# Fitting an antibody to a Bacillales transcriptional regulator

The surface covered by this antibody Fv had two neighboring parts: a helix with exposed leucines running into a short loop, and a second loop flanked by acidic residues. Both belonged to the target, a predicted transcriptional regulator from Bacillales. All structures and binding outcomes here were computed, and none was measured in an experiment.

Target: MKILVKDLKQLNRLLVLNGYSKRSFGLVLDVSATTMSQICNGKRNPSPKVAKLICDELAVSFDDVFEVVTK

Starting design: VH: QVQLVESGGGVVQPGRSLRLSCAASGFTISNTEMHWVRQAPGKGLEWVAVMNAPGGSTDYVDSVKGRFTISRDNSKNTLYLQMNRLRAEDTAVYYCARALLGINPSTGEYIKIGMAVWGQGTTVTVSS VL: DIQMTQSPSSLSASVGDRVTITCRASQGIGEYVGWYQQKPGKAPKRLIYAASKLYSGVPSRFSGSGSGTEFTLTISSVQPEDFVTYYCLQAKTSPSTFGGGTKVEIK

Backbone model:
Amino acid sequence: MKILVKDLKQLNRLLVLNGYSKRSFGLVLDVSATTMSQICNGKRNPSPKVAKLICDELAVSFDDVFEVVTK
Amino acid sequence: QVQLVESGGGVVQPGRSLRLSCAASGFTISNTEMHWVRQAPGKGLEWVAVMNAPGGSTDYVDSVKGRFTISRDNSKNTLYLQMNRLRAEDTAVYYCARALLGINPSTGEYIKIGMAVWGQGTTVTVSS
Amino acid sequence: DIQMTQSPSSLSASVGDRVTITCRASQGIGEYVGWYQQKPGKAPKRLIYAASKLYSGVPSRFSGSGSGTEFTLTISSVQPEDFVTYYCLQAKTSPSTFGGGTKVEIK
């Protein structure tokens, strides 16, 4: 089971439009800048915990940003 | 840490001016929708003004149009409210607030979610 | 402008009671309602966005529901810290508008 970002461009734009850098967003979520960068560029799949933190901070539902795949 | 800190409140006579400041940290103010909200003593919350991002379009509650001006200085990451021709009914605690954008899952469009971050407020008293 | 009519303006409850607060919009606003809590002398605190979704860190005893023109905030079992004032906000269009507030008082 993996959690994928549906649209990396949309997520990155949403962060920018809400006034975040990857580093500043990571600080708000207590997630390392490295982990945030890797999630935002598609090099890391977020854990369920991190995906929830992202959704709660951006006030979006899980299915707006993420999808679950079995492989 | 995301923070908003208001300053510039005080006691002034009717007809005078004040300029409120809202210093932002933890995010870039020029890229986010910012609001002023006020609360008169013993009363409810009243929305006052918005500055949209990034285009910087503004809107005001009718009672302050032509008297109040919302602006920002992006180099200082600070929002302002210039309040001219103050009246007794402008007496209130003034909060700055940051709105978030979300995504409509059906359309992919960005939508307003509401005011997620608030400052502590600064008090404006207009009396003779 | 969209008017938000919040009721009741005040209510009394005992610790453990279920409390329900209602807001009505003067026109349809979908689910674009927020709920806020405010202690005396403090800034409002976010509780609910998009009518029914809890902000991070908000206790699960708070819930919201509604769409269109009628919205509710429910506290399933009121705690001592919940005896404060609550506001709804329509967030669909400018100008954003608050309900008149509901003061929840200890019986």
């Amino acid at each position: 089971m993996k959690i994928l970002v549906k649209d990396l461009k949309q997520l990155n734009r949403l962060l920018v439009l809400n006034g975040y850098s990857k580093r500043s967003f990571g600080l708000v979520l207590d997630v390392s800048a490295t982990t945030m960068s890797q999630i935002c560029n598609g090099k890391r799949n977020p854990s369920p915990k991190v995906a929830k933190l992202i959704c709660d901070e951006l006030a979006v539902s899980f299915d707006d940003v993420f999808e679950v795949v079995t492989k | 840490q995301v923070q908003l800190v208001e300053s510039g409140g005080g006691v002034v006579q009717p007809g005078r001016s004040l300029r409120l400041s809202c210093a932002a940290s933890g995010f870039t103010i020029s890229n986010t929708e910012m609001h002023w909200v006020r609360q008169a003593p013993g009363k409810g919350l009243e929305w006052v003004a918005v500055m949209n991002a990034p285009g910087g379009s503004t809107d005001y509650v009718d009672s302050v149009k032509g008297r109040f001006t919302i602006s920002r200085d992006n180099s200082k990451n600070t929002l302002y409210l210039q309040m001219n021709r103050l009246r007794a009914e402008d007496t209130a605690v003034y909060y700055c607030a940051r709105a978030l954008l979300g995504i409509n899952p059906s359309t992919g469009e960005y939508i307003k979610i509401g005011m997620a971050v608030w400052g502590q407020g600064t008090t404006v008293t207009v009396s003779s | 402008d969209i008017q938000m009519t919040q009721s009741p303006s005040s209510l009394s409850a005992s610790v453990g009671d279920r409390v329900t607060i209602t807001c009505r919009a003067s026109q349809g606003i979908g689910e674009y309602v927020g709920w806020y809590q405010q202690k005396p002398g403090k800034a409002p605190k976010r509780l609910i966005y998009a009518a029914s979704k809890l902000y991070s860190g908000v206790p699960s005893r708070f819930s919201g529901s509604g769409s269109g023109t009628e919205f509710t905030l429910t506290i399933s079992s009121v705690q001592p810290e919940d005896f404060v004032t609550y506001y709804c906000l329509q967030a669909k269009t400018s100008p954003s508008t608050f309900g008149g507030g509901t003061k929840v008082e200890i019986k």

Residues are numbered sequentially along each chain, not by an antibody scheme. Binder residues carry VH or VL, and unprefixed residues belong to the target. Each mutant was built on and compared with the reference, the best design up to that point.

## CDR-H3 and the leucine patch

Computationally, the mutant carrying VH Y110->L bound comparably to the starting reference and was not kept. In CDR-H3, the tyrosine had rested against R13, L14 and L17, while leucine reached only R13. The ring's wider coverage was apparently dispensable.

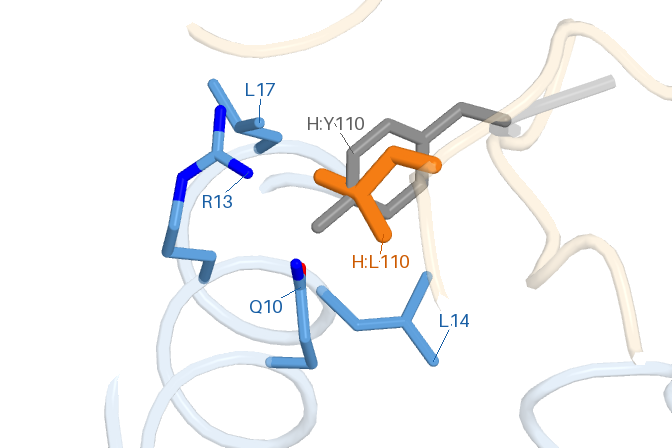
VH Y110->L near Q10, R13, L14 and L17, with the old side chain gray, the new one orange and target residues blue. The close-ups each come from a single predicted structure, whose polar contacts are dashed; the text follows the consensus of the predictions, so the two can differ.

The VH L101->F/VL Y49->D/VL L54->Y mutant kept its predicted affinity, leaving the reference unchanged. Phenylalanine preserved the contact with L17 and the backbone hydrogen bond to N18. The framework aspartate lost hold of A59, while the new CDR-L2 tyrosine reached A59 and V60 where leucine had only grazed D56. VH T32 and VH I113 also lost contacts, so gains and losses may have canceled.

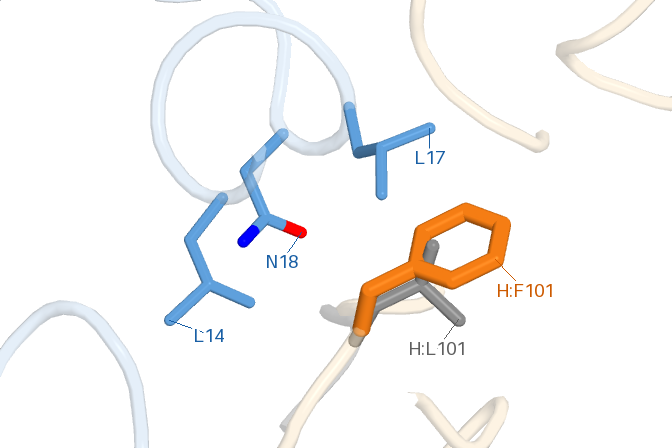
VH L101->F beside L14, L17 and N18.

## Around N18 and the adjoining helix

As a result of VH F27->V/VH T28->P/VH R98->S, predicted affinity decreased. Both original CDR-H1 residues had touched G19, with VH T28 forming a backbone hydrogen bond to it, and the framework arginine had bonded to Y20 and the N18 backbone. The mutant could not be placed reliably. Proline lacks a backbone NH and serine lacks arginine's reach, but neither could be blamed individually.

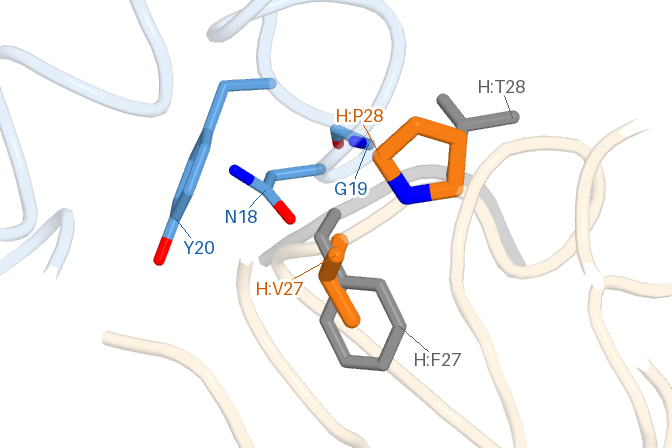
VH F27->V/VH T28->P laid onto the earlier design's pose, near N18, G19 and Y20.

With VH L101->F/VH Y110->R, the target was expected to be held about equally tightly, so the reference stayed. Phenylalanine again preserved the L17 and N18 interactions, arginine retained only L17 of the tyrosine's partners, and VL Y49 picked up V60. This again suggested that VH position 110 did not require a ring.

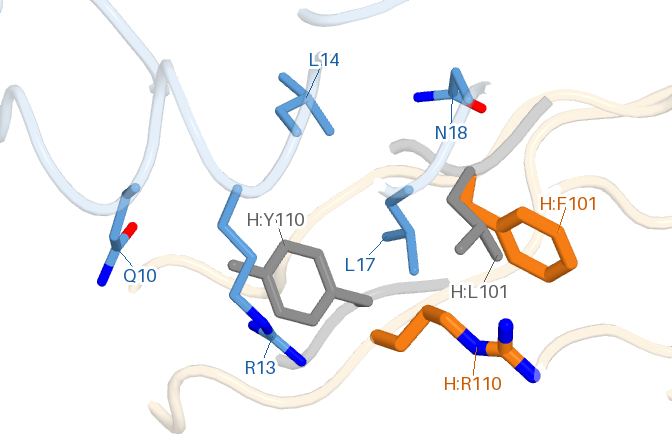
VH L101->F/VH Y110->R facing R13, L14, L17 and N18.

## CDR-H3 between L14 and D64

VH L101->I/VH P105->S versus the reference gave the mutant a large advantage in predicted binding, and it became the new reference. Isoleucine, which branches closer to the backbone than leucine, added L14 while keeping the L17 and N18 interactions. Serine formed a hydrogen bond to D64, which proline had scarcely reached. VL K53 also gained a salt bridge to D64, and VL Y49 a hydrogen bond to the S61 backbone. Both hydrophobic fit and polar pairing may have helped, but the substitutions were not tested apart.

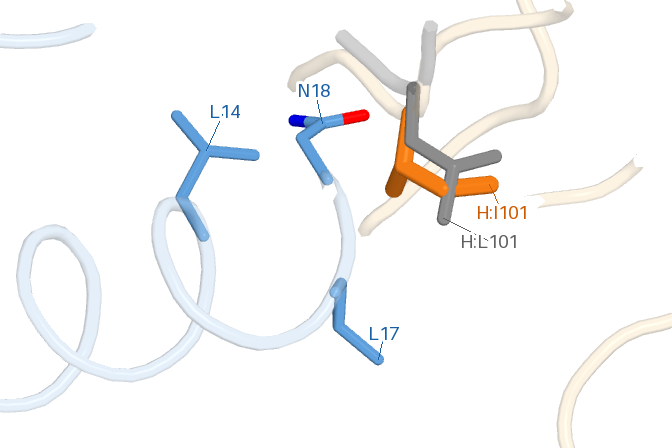
VH L101->I beside L14, L17 and N18.

The mutant carrying VH G102->R was computed to bind far less favorably than this reference. Glycine had only brushed L14 and V60, and the mutant had no dependable placement. A long, charged side chain may not have fitted there, or the loop may have needed glycine's flexibility.

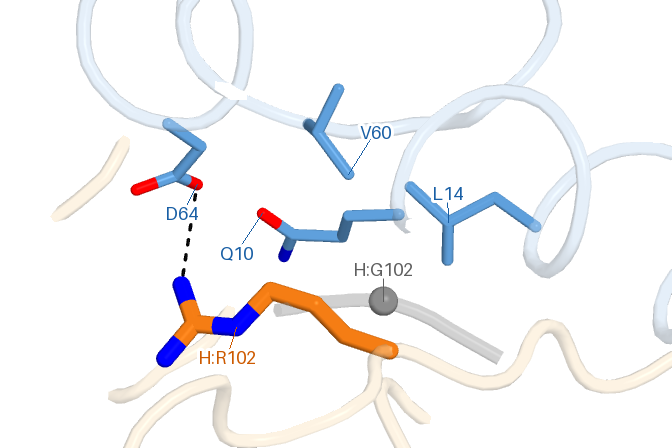
VH G102->R with Q10, L14, V60 and D64.

The VH S105->K mutant lost predicted affinity. Despite its complementary charge, lysine hardly touched D64, where serine had made a hydrogen bond. VH Y110 also lost a bond to the Q10 backbone. Geometry seemed to matter more here than charge.

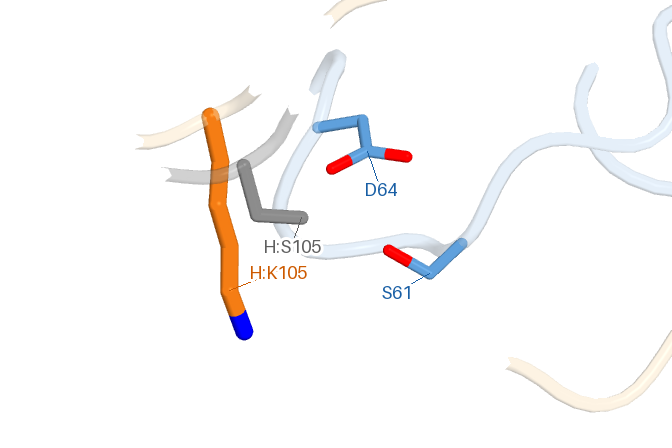
VH S105->K near S61 and D64.

Following VH S105->N, modelled affinity decreased. Asparagine lay against D64 without reproducing serine's hydrogen bond, and a new bond from VL R46 to the D56 backbone evidently did not compensate. Serine stayed, its short hydroxyl side chain apparently the better match for the carboxylate.

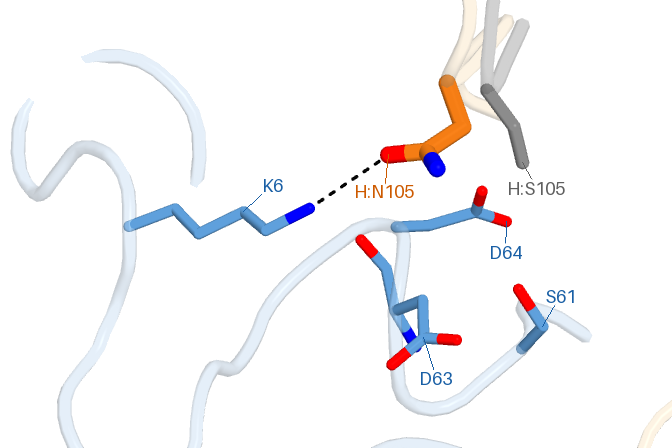
VH S105->N near K6, S61, D63 and D64.

## CDR-H1 and CDR-L2 on the target's loops

With VH F27->L/VL Y55->R, the target was predicted to be held more weakly. Leucine gave up phenylalanine's contact with Y20, and arginine traded tyrosine's packing against A59 for a glancing touch on D56. VH V2, VH T28 and VH T32 lost packing too. Removing either aromatic ring could have been responsible.

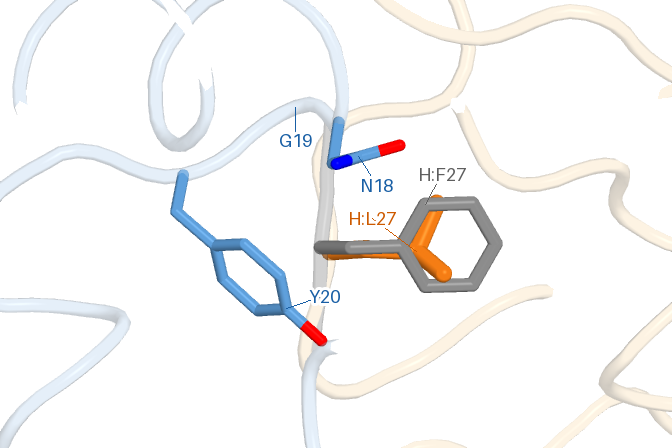
VH F27->L beside N18, G19 and Y20.

VH G26->Y versus the reference was a tie in computed binding, and glycine stayed. It had only skimmed Y20 and V28, whereas tyrosine settled against V28. The added contact brought no evident benefit.

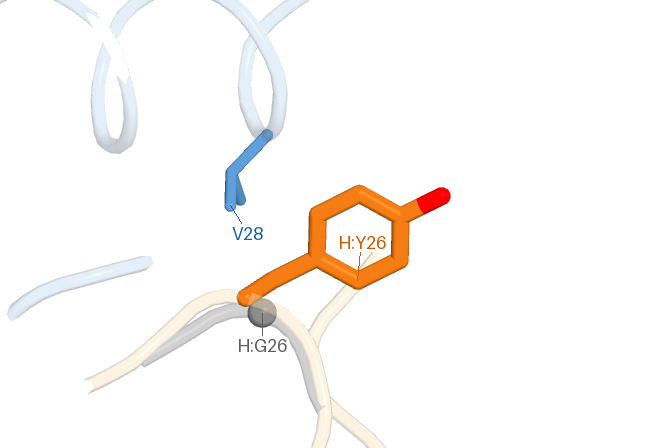
VH G26->Y next to V28.

Computationally, the binder carrying VH F27->Q bound less well than the reference. Glutamine still touched Y20, but VH R98 stopped packing there, VH S105 lost its bond to D64, and VH I113 left A59. Although VL R46 gained contacts with D56 and A59, the scattered losses suggested that phenylalanine helped seat the wider interface.

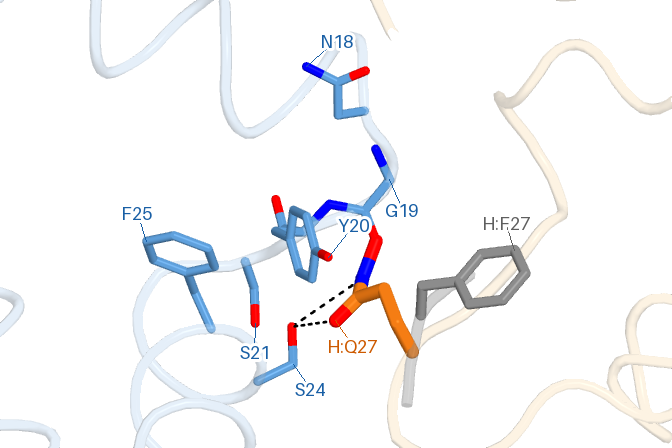
VH F27->Q near N18, G19, Y20 and S24.

The VH F27->A/VH G108->L/VL S56->V mutant suffered a large loss of predicted affinity. Alanine still met Y20, and leucine kept glycine's backbone bond to Q10. Valine touched C55 and D56 but lacked the hydrogen bonds serine had made to K52 and D56. VH R98 also let go of Y20, and VH T28 lost its packing against G19. No single substitution could be assigned the damage.

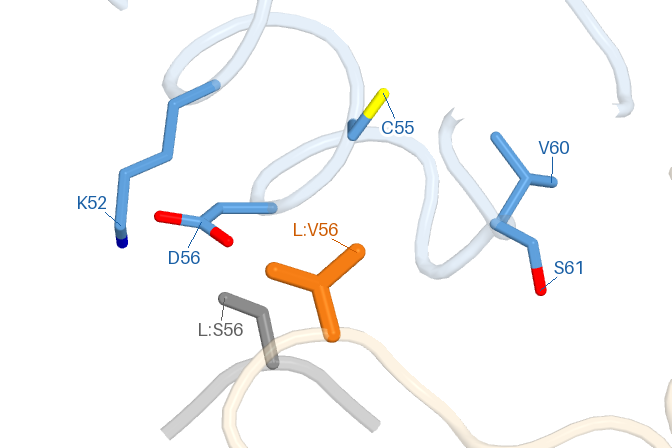
VL S56->V near K52, C55 and D56.

As a result of VH T28->S, predicted affinity increased, and this mutant became the reference. Serine, one methyl group smaller, made the same backbone hydrogen bond and packing contact with G19. The contacts did not explain the gain.

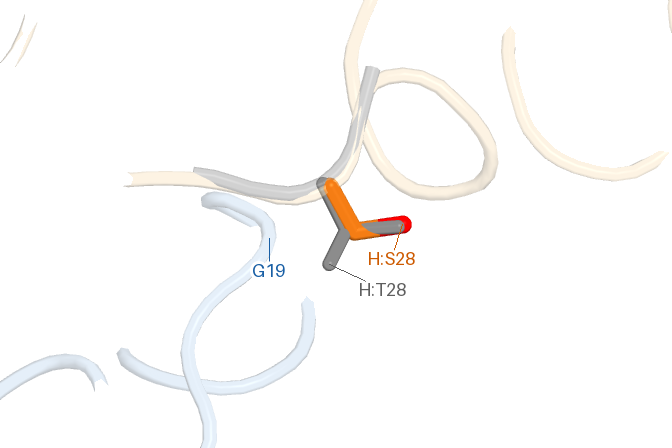
VH T28->S beside G19.

## VL and the acidic flanks of A59

With VL Y49->H/VL K53->R/VL S56->A, the target was expected to be held more tightly, and all three substitutions entered the reference. Histidine stayed against A59 without tyrosine's hydrogen bond to its backbone. Arginine maintained lysine's salt bridge to D64, and alanine touched D56 without serine's hydrogen bond. Arginine's broad guanidinium group may have paired better with the carboxylate, but the contacts offered no clear explanation, and the credit belonged to the set.

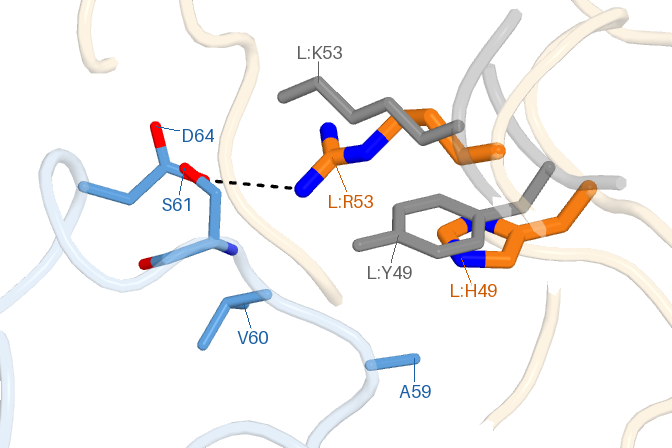
VL Y49->H/VL K53->R facing A59, V60, S61 and D64.

## The backbone around G19 and A59

VH N31->T/VH T32->P/VL H49->Y versus the reference left the advantage in predicted binding with the reference. In CDR-H1, threonine bonded to the backbones of V16 and G19, a stretch asparagine had only brushed, and proline added G19 to the existing N18 contact. The restored tyrosine regained its bond to the A59 backbone. These extra contacts did not explain the decline, though proline might have strained the loop.

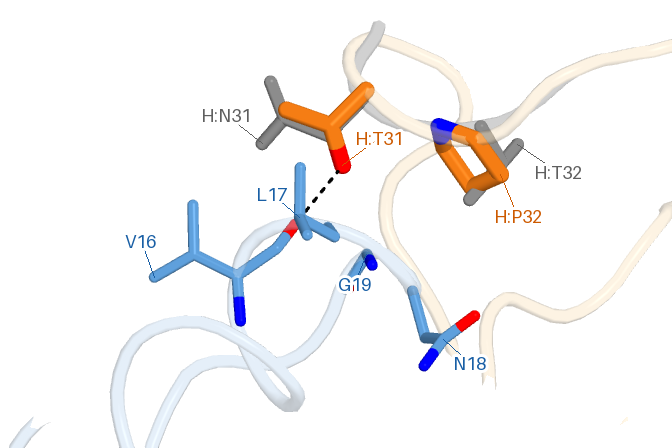
VH N31->T/VH T32->P along V16, L17, N18 and G19.

## The interface as a whole

The best design carried VH T28->S/VH L101->I/VH P105->S and VL Y49->H/VL K53->R/VL S56->A. It was predicted to bind far better than the start, with a confidently modelled interface.

Final design: VH: QVQLVESGGGVVQPGRSLRLSCAASGFSISNTEMHWVRQAPGKGLEWVAVMNAPGGSTDYVDSVKGRFTISRDNSKNTLYLQMNRLRAEDTAVYYCARALIGINSSTGEYIKIGMAVWGQGTTVTVSS VL: DIQMTQSPSSLSASVGDRVTITCRASQGIGEYVGWYQQKPGKAPKRLIHAASRLYAGVPSRFSGSGSGTEFTLTISSVQPEDFVTYYCLQAKTSPSTFGGGTKVEIK

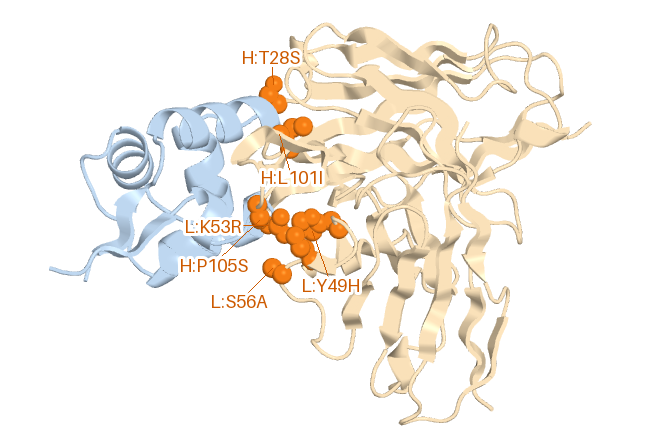
The final complex, with the target pale blue, the binder pale orange and side chains that differ from the start as orange spheres.

The predictions favored a CDR-H3 with branched hydrophobic side chains, VH I101 and VH I103, on the patch around L14, and a small hydroxyl at VH S105 facing D64. At the target's N18 to Y20 loop, they favored aromatic VH F27, small VH S28 and the hydrogen bonds of VH R98. The preferred VL combination placed the rings of VL H49 and VL Y55 against A59, positive VL R53 at D64 and small VL A56 beside D56.

VH positions 26 and 110 tolerated the replacements tried. The changes to avoid were arginine at VH 102, lysine or asparagine at VH 105, and loss of the ring at VH 27. Extra contacts alone were a poor guide to tighter predicted binding.